# Side-chain replacements in a minibinder against a FliG domain protein

The starting design was a 69-residue minibinder with three helices. It sat with helices 1 and 3 against its target, the flagellar motor switch protein FliG C-terminal domain-containing protein from Roseateles.

Target sequence: MKYPRKTDSGREALRLRDPALSARDRQILVLANGERAFQELAGMVGLGGAAAMERLAELGFLSIEWPAATSPSAEVSAAEARPDPQPEAPAPERRSSAAAKMYLIDMLAMIRGPEASTLAALVHGSRSETELLDRLEPVLERIAQLTRPSYALRICQHLQTLLPQSAQARLAALAQGLEQEHLSLP

Starting design: SDELKESFLLEFQDMMVPFGISPEDPRYERLKRRFMRLARRSYERLGEEFDKEKVIEIGYLHLYDIINQ

Here is the predicted structure of the unmutated complex.
């Protein structure tokens, strides 16, 4: 139920590598963005994670409070999300599945939440253009759900500039499907 | 660039402590290469949108998933 979030002091202590912070303390602060439950976060950083979080809260580096129903999630979706980031096309000197894969992983790195890392692992694990394309449909649909259909559409359109001509029919079909979702009522 | 690379190496070393993975572990160098590649790609590809703290968070989550497979 509690969702730990690092404070401004905690962020500064991370930046300065404050000697009061152990390596475990620093990893707690890295992960503490208000999106993970206390028990989940404590399990991710090993034995003693819960005690370390309480200590960090006493030092003022961490806030461990009941999630306000409106505070982090409602305002994040309305105020803090960058509206429709518009990635600049990298120089299209070569078309390759490796370039497309790296672009997609980079875009996933900008999405909040644990599901983005799962999607990045799926993309990273692809070994061929065909396998990447097979995974793209569910990945792009999930990105649209986690963010907006228009963001997934922009990613798909950029992938068209990075992938070879053999991939273009599949990418066009994906873009068309995302375009219909973007224009349709929820 | 060299300062940023050293900074990411320190962050990687910190990540390995909660995982219980020492430099003698045969996975250590592979995990380091993966994290440093993510950091480099993010720096090169995101430009002004580059966010070091976000890269560290994503890197931790990726390595956590790999280690706990």
């Amino acid at each position: 139920m509690k969702y730990p979030r690092k404070t401004d002091s905690g962020r500064e202590a991370l930046r300065l590598r404050d000697p009061a912070l152990s390596a475990r303390d620093r990893q707690i602060l890295v992960l503490a963005n208000g999106e993970r439950a206390f028990q989940e976060l404590a399990g991710m950083v090993g034995l003693g994670g819960a005690a370390a979080m309480e200590r960090l809260a006493e030092l003022g580096f961490l806030s461990i409070e009941w999630p306000a129903a409106t505070s982090p999630s409602a305002e994040v979706s309305a105020a803090e999300a960058r509206p429709d980031p518009q990635p600049e096309a990298p120089a299209p000197e070569r078309r390759s599945s490796a370039a497309a894969k790296m672009y997609l992983i980079d875009m996933l790195a900008m999405i909040r939440g644990p599901e983005a890392s799962t999607l990045a692992a799926l993309v990273h694990g692809s070994r061929s253009e065909t396998e990447l394309l097979d995974r793209l449909e569910p990945v792009l649909e999930r990105i649209a759900q986690l963010t907006r259909p228009s963001y997934a559409l922009r990613i798909c359109q950029h992938l068209q500039t990075l992938l070879p001509q053999s991939a273009q029919a599949r990418l066009a079909a994906l873009a068309q499907g995302l375009e219909q979702e973007h224009l349709s009522l929820p | 660039s060299d300062e940023l690379k050293e900074s990411f190496l320190l962050e990687f070393q910190d990540m390995m402590v909660p995982f219980g993975i020492s430099p003698e572990d045969p996975r250590y160098e592979r995990l380091k290469r993966r994290f440093m590649r993510l950091a480099r790609r993010s720096y090169e590809r995101l430009g002004e949108e580059f966010d070091k703290e976000k890269v560290i968070e994503i890197g931790y989550l990726h390595l956590y998933d790999i280690i706990n497979q």

All structures and binding effects here were computed, not measured at the bench.

On binder helix 1, L10 and E11 met target R17, D14 formed salt bridges with target R17 and R26, V17 touched target A23, and P18 lay against target Q27 and V45. On helix 3, E53 touched target R11 and E57 paired with target N33 and R36. Binder I56, Y60, L61 and Y64 together covered target V30, L31 and M44. This design was the first baseline.

## M15→L/P18→E/H62→Q

With M15→L/P18→E/H62→Q, predicted binding got far worse. The mutant could not be placed reliably. Binder M15 had only grazed target Q27 and H62 had no regular partner, so putting a charge in place of P18, beside nonpolar target V45, was a plausible cause, though not an isolated one.

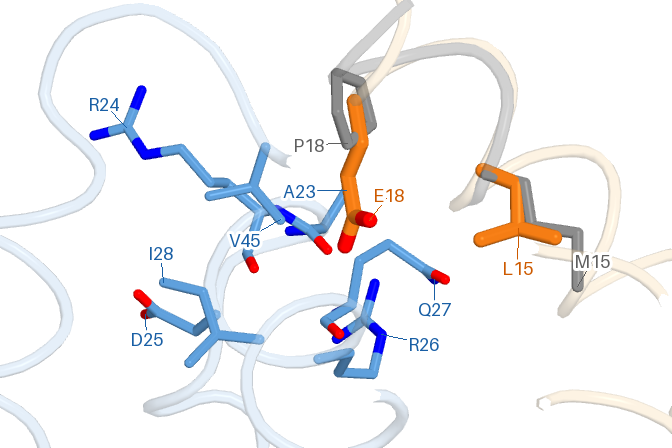
P18→E and M15→L overlaid on the baseline pose near target Q27 and V45, with old side chains gray, new ones orange and target residues blue. Each close-up shows one of several predicted models, with close polar atoms joined by dashes; only those that persist from model to model count as bonds in the text.

## P18→N/R41→W

Swapped into the baseline, P18→N/R41→W impaired predicted binding. No dependable pose emerged. Asparagine may have matched target V45 less well than the proline ring, or tryptophan may have been too bulky where binder R41 had skimmed target I105 and D106.

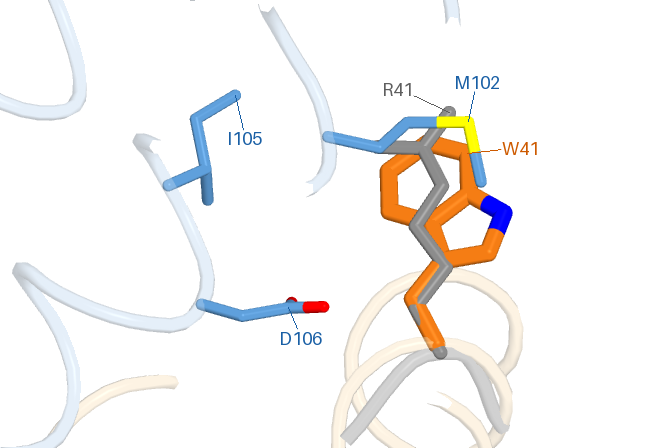
R41→W overlaid on the baseline pose beside target M102, I105 and D106.

## M15→H/L46→V/I58→A

For the M15→H/L46→V/I58→A mutant, the interface was predicted to bind worse. Its placement was uncertain, and the old contacts explained little, since binder L46 and I58 had no consistent partners and M15 only a marginal one. Shortening two hydrophobic side chains may have loosened the binder's own fold.

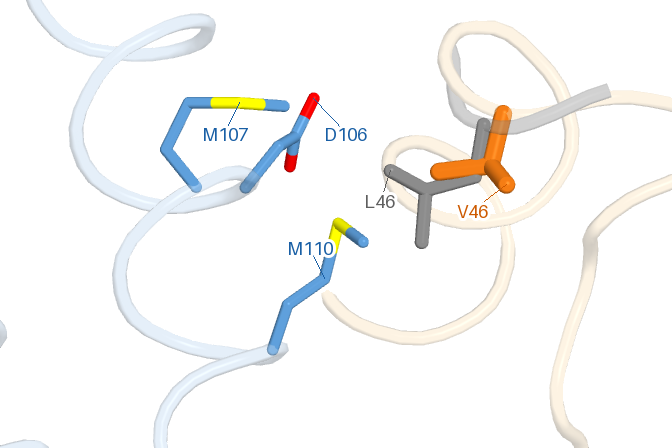
L46→V overlaid on the baseline pose near target D106, M107 and M110.

## R34→V/I56→Y

When it came to R34→V/I56→Y, modelled binding got worse. Binder I56 had rested on target V30, while R34 made no lasting contact. A large aromatic ring may have crowded that valine, but the new pose was too uncertain to tell.

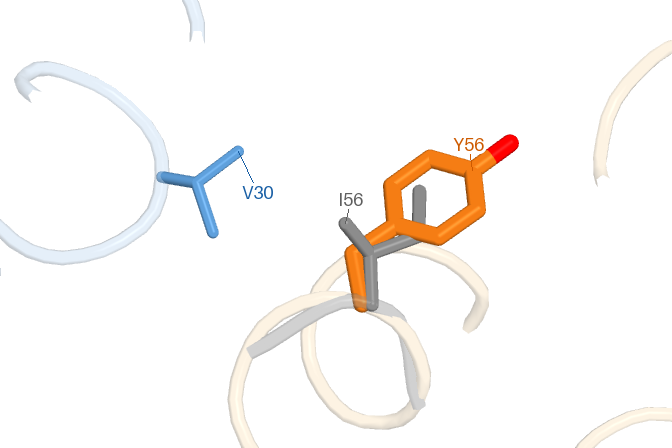
I56→Y overlaid on the baseline pose beside target V30.

## D14→W/M15→Q

Introduced into the baseline, D14→W/M15→Q severely impaired predicted binding. The mutant found no convincing position. Binder D14 had bridged target R17 and R26, and tryptophan offered those arginines no negative charge. That probably mattered more than changing the lightly engaged binder M15.

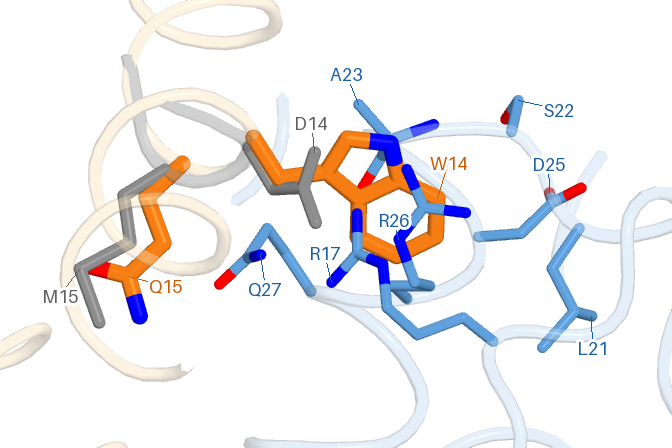
D14→W and M15→Q overlaid on the baseline pose near target R17, A23, R26 and Q27.

## M15→L/E49→K

The M15→L/E49→K interface was predicted to bind worse. Its geometry was unresolved. Binder E49, in a loop, had no steady partner and M15 had only brushed target Q27, so the contacts did not account for the loss.

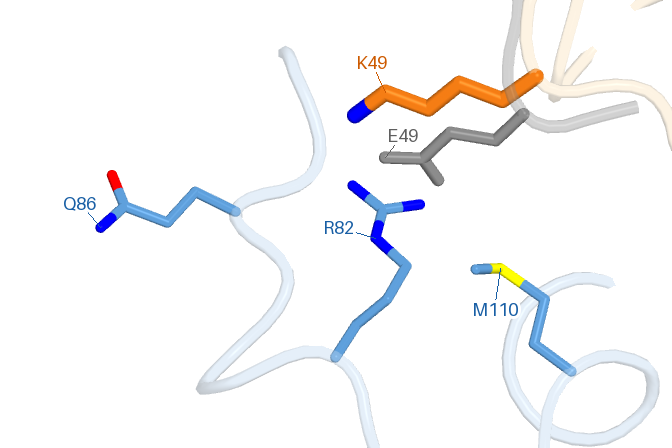
E49→K overlaid on the baseline pose near target R82, Q86 and M110.

## K54→Q/Y64→V

With K54→Q/Y64→V, computed binding got far worse. No trustworthy pose remained. Binder K54 had not engaged the target consistently, whereas Y64 had leaned on target M44. Valine was probably too short to replace that aromatic contact with methionine.

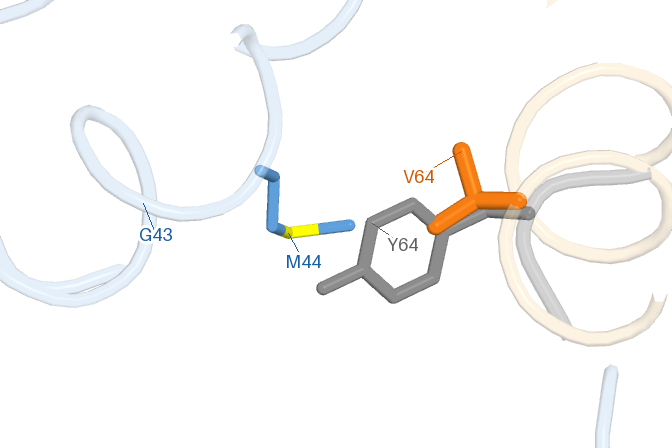
Y64→V overlaid on the baseline pose beside target G43 and M44.

## E11→D/E57→K

Placed in the baseline, E11→D/E57→K greatly weakened predicted binding. The mutant's position was again uncertain. Binder E57 had hydrogen-bonded to target N33 and formed a salt bridge with target R36, which lysine would be expected to repel. This seemed the likelier cause, because E11→D preserved the charge facing target R17.

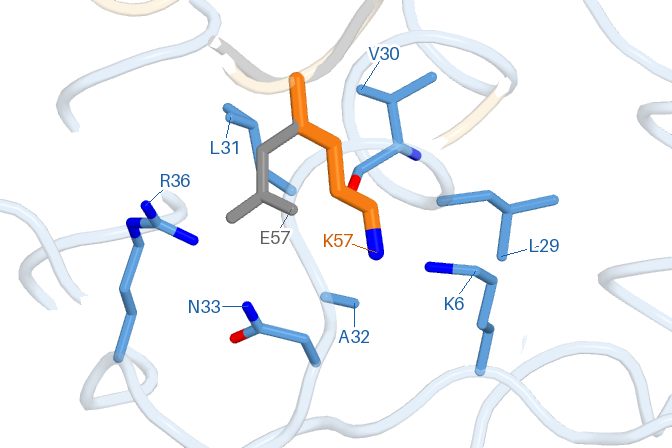
E57→K overlaid on the baseline pose near target N33 and R36.

## K54→R/I56→L

For the K54→R/I56→L mutant, the interface was predicted to bind better. The pose shifted, and binder R54 lay against target M110, where lysine had made no steady contact. Binder L56 kept the contact with target V30. Arginine's longer reach may have helped, although the two replacements were not separated. Both entered the baseline.

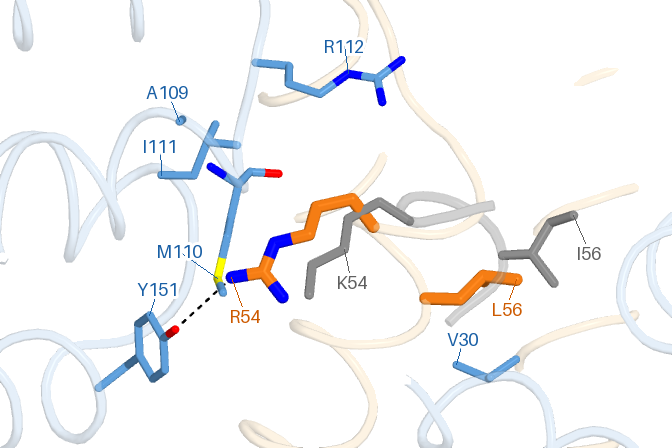
K54→R and I56→L with target V30, A109, M110 and R112.

## E11→D/I58→V

When it came to E11→D/I58→V, predicted binding got better. Binder D11 retained the salt bridge to target R17. The pose moved again, and binder V58 settled against target M107 and M110, whereas I58 had only grazed target I111. The added hydrophobic packing may have outweighed a new, unfavorable approach of binder E57 to target E35. Both replacements were carried forward.

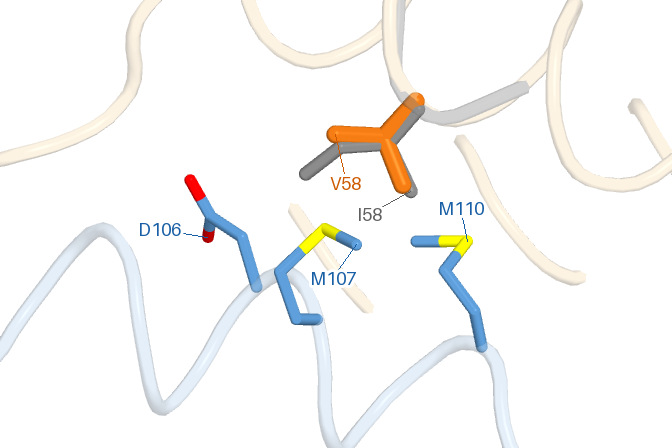
I58→V near target D106, M107 and M110, with the old binder overlaid on the new pose.

## P18→N/L56→I

Swapped into the baseline, P18→N/L56→I sharply impaired modelled binding. In a shifted pose, binder N18 kept target Q27 but lost target V45, and binder L61 left target L31. Binder I56 still met target V30. All three mutants lacking P18 had fared poorly, suggesting that its nonpolar ring or constrained backbone mattered, though it was never replaced alone. The baseline stood.

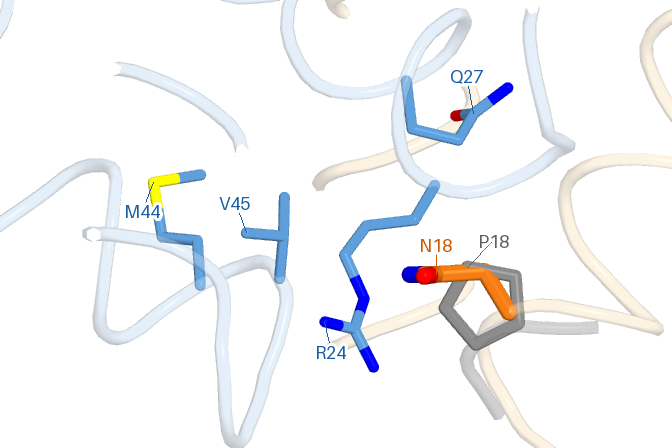
P18→N near target Q27, M44 and V45, with the old binder overlaid on the new pose.

## L10→K/R45→V/L46→F

The L10→K/R45→V/L46→F interface was predicted to bind far better. The pose shifted and helix 2 engaged broadly. Where binder R45 had made only glancing contacts, V45 nestled against target M107, Y151 and I155, with a backbone hydrogen bond to target R154. Binder L46 had touched target M102, but F46 covered target M110, I111 and Y151, with a backbone hydrogen bond to that tyrosine.

Binder K10 met target R17 more fully than leucine had. Among unchanged binder residues, S42 reached target M110, and E49 gained a salt bridge to target R148 and a hydrogen bond to target Y151. Matching nonpolar side chains to this largely hydrophobic patch plausibly drove the gain, though no replacement was isolated. All three joined the baseline.

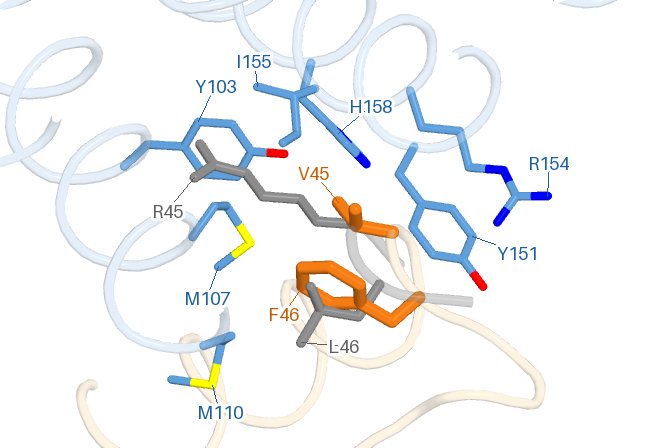
R45→V and L46→F among target M107, M110, Y151, R154 and I155, with the old binder overlaid on the new pose.

## F46→L/E49→T

With F46→L/E49→T, predicted binding got worse. Binder L46 held target M110 but lost target I111 and Y151. Binder T49 still touched target Y151, without the hydrogen bond or the salt bridge to target R148. Losing the ring, the charge or both could have been responsible. Neither replacement was kept.

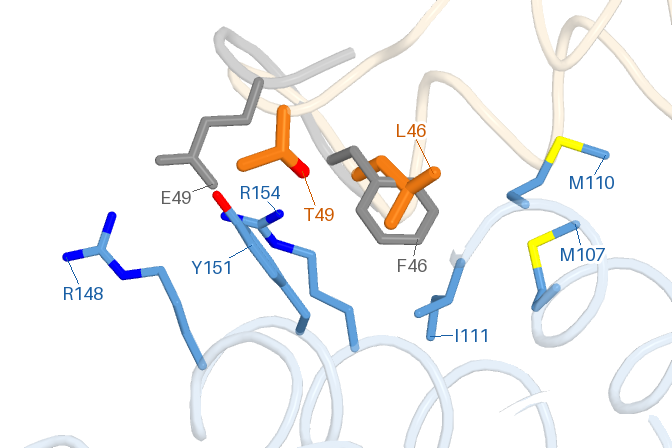
F46→L and E49→T with target M110, I111, R148 and Y151.

## D14→E/E44→S

Introduced into the baseline, D14→E/E44→S left predicted binding about the same. Binder E14 preserved both salt bridges to target R17 and R26, suggesting that charge mattered more than length there. Binder S44 gave up the glutamate's contact with target H158 and merely brushed target R154. The baseline was unchanged.

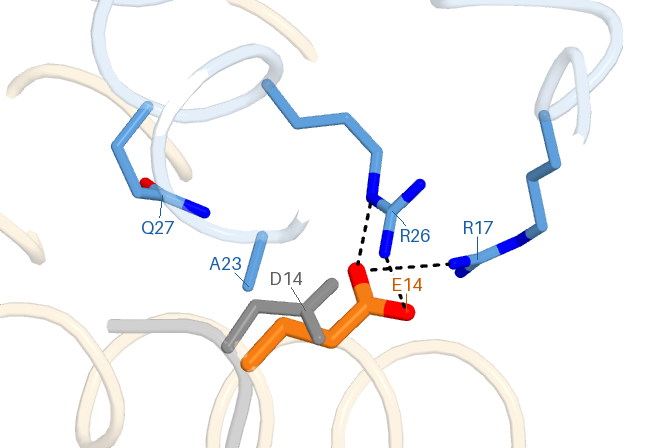
D14→E with target R17, A23, R26 and Q27.

## R41→I/E53→Q/H62→T

For the R41→I/E53→Q/H62→T mutant, the interface was predicted to bind worse. Binder E53 had formed salt bridges with target K6 and R11, whereas neutral Q53 touched only target L14. Binder T62 lost a faint contact with target D106, and binder F46 lost target I111 and its hydrogen bond to target Y151.

Binder I41 extended its packing from target Y103 to D106 and M107, and salt bridges appeared elsewhere, but these gains apparently did not compensate. The mutant was set aside.

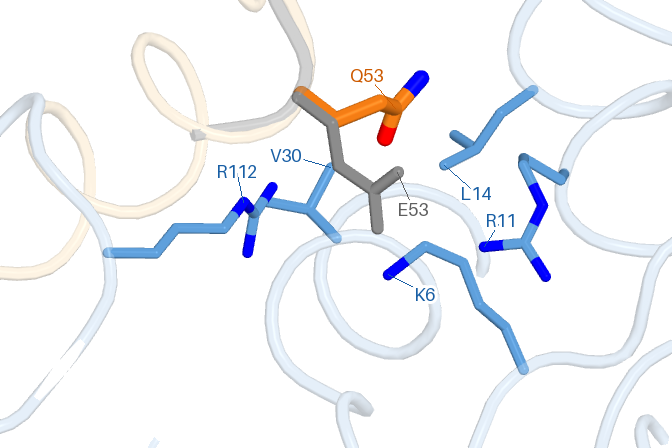
E53→Q with target K6, R11 and L14.

## The final design and what the target favored

The best design came from the L10→K/R45→V/L46→F mutant and also carried E11→D/K54→R/I56→L/I58→V. It was predicted to bind far better than the start, with a confidently modelled interface.

Final design: SDELKESFLKDFQDMMVPFGISPEDPRYERLKRRFMRLARRSYEVFGEEFDKERVLEVGYLHLYDIINQ

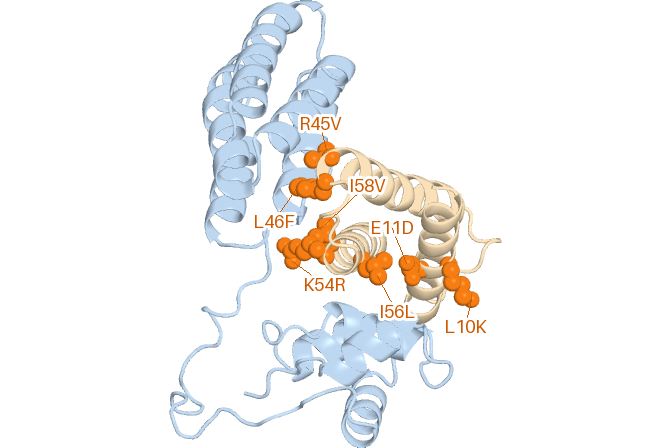
The whole final complex, with the target pale blue, the binder pale orange and side chains that differ from the start as orange spheres.

The predictions favored acidic binder residues facing the target's basic ones: D11 and D14 at target R17, D14 also at target R26, E49 at target R148, E53 at target K6 and R11, and E57 at target R36. Either acid appeared workable at binder positions 11 and 14.

They also favored covering two hydrophobic areas. Binder P18, L56, Y60, L61 and Y64 covered target V30, L31, M44 and V45. Compact V45 and V58, aromatic F46 and the long side chain of R54 on the binder covered the area around target M107, M110 and Y151.

The changes to avoid, as inferred from mutants that each combined several replacements, were neutralizing or reversing the paired acids, making binder P18 polar, shrinking F46 or Y64, and putting a large ring at position 56. Every mutant that replaced binder M15 also lost predicted binding, so keeping that methionine was the cautious choice.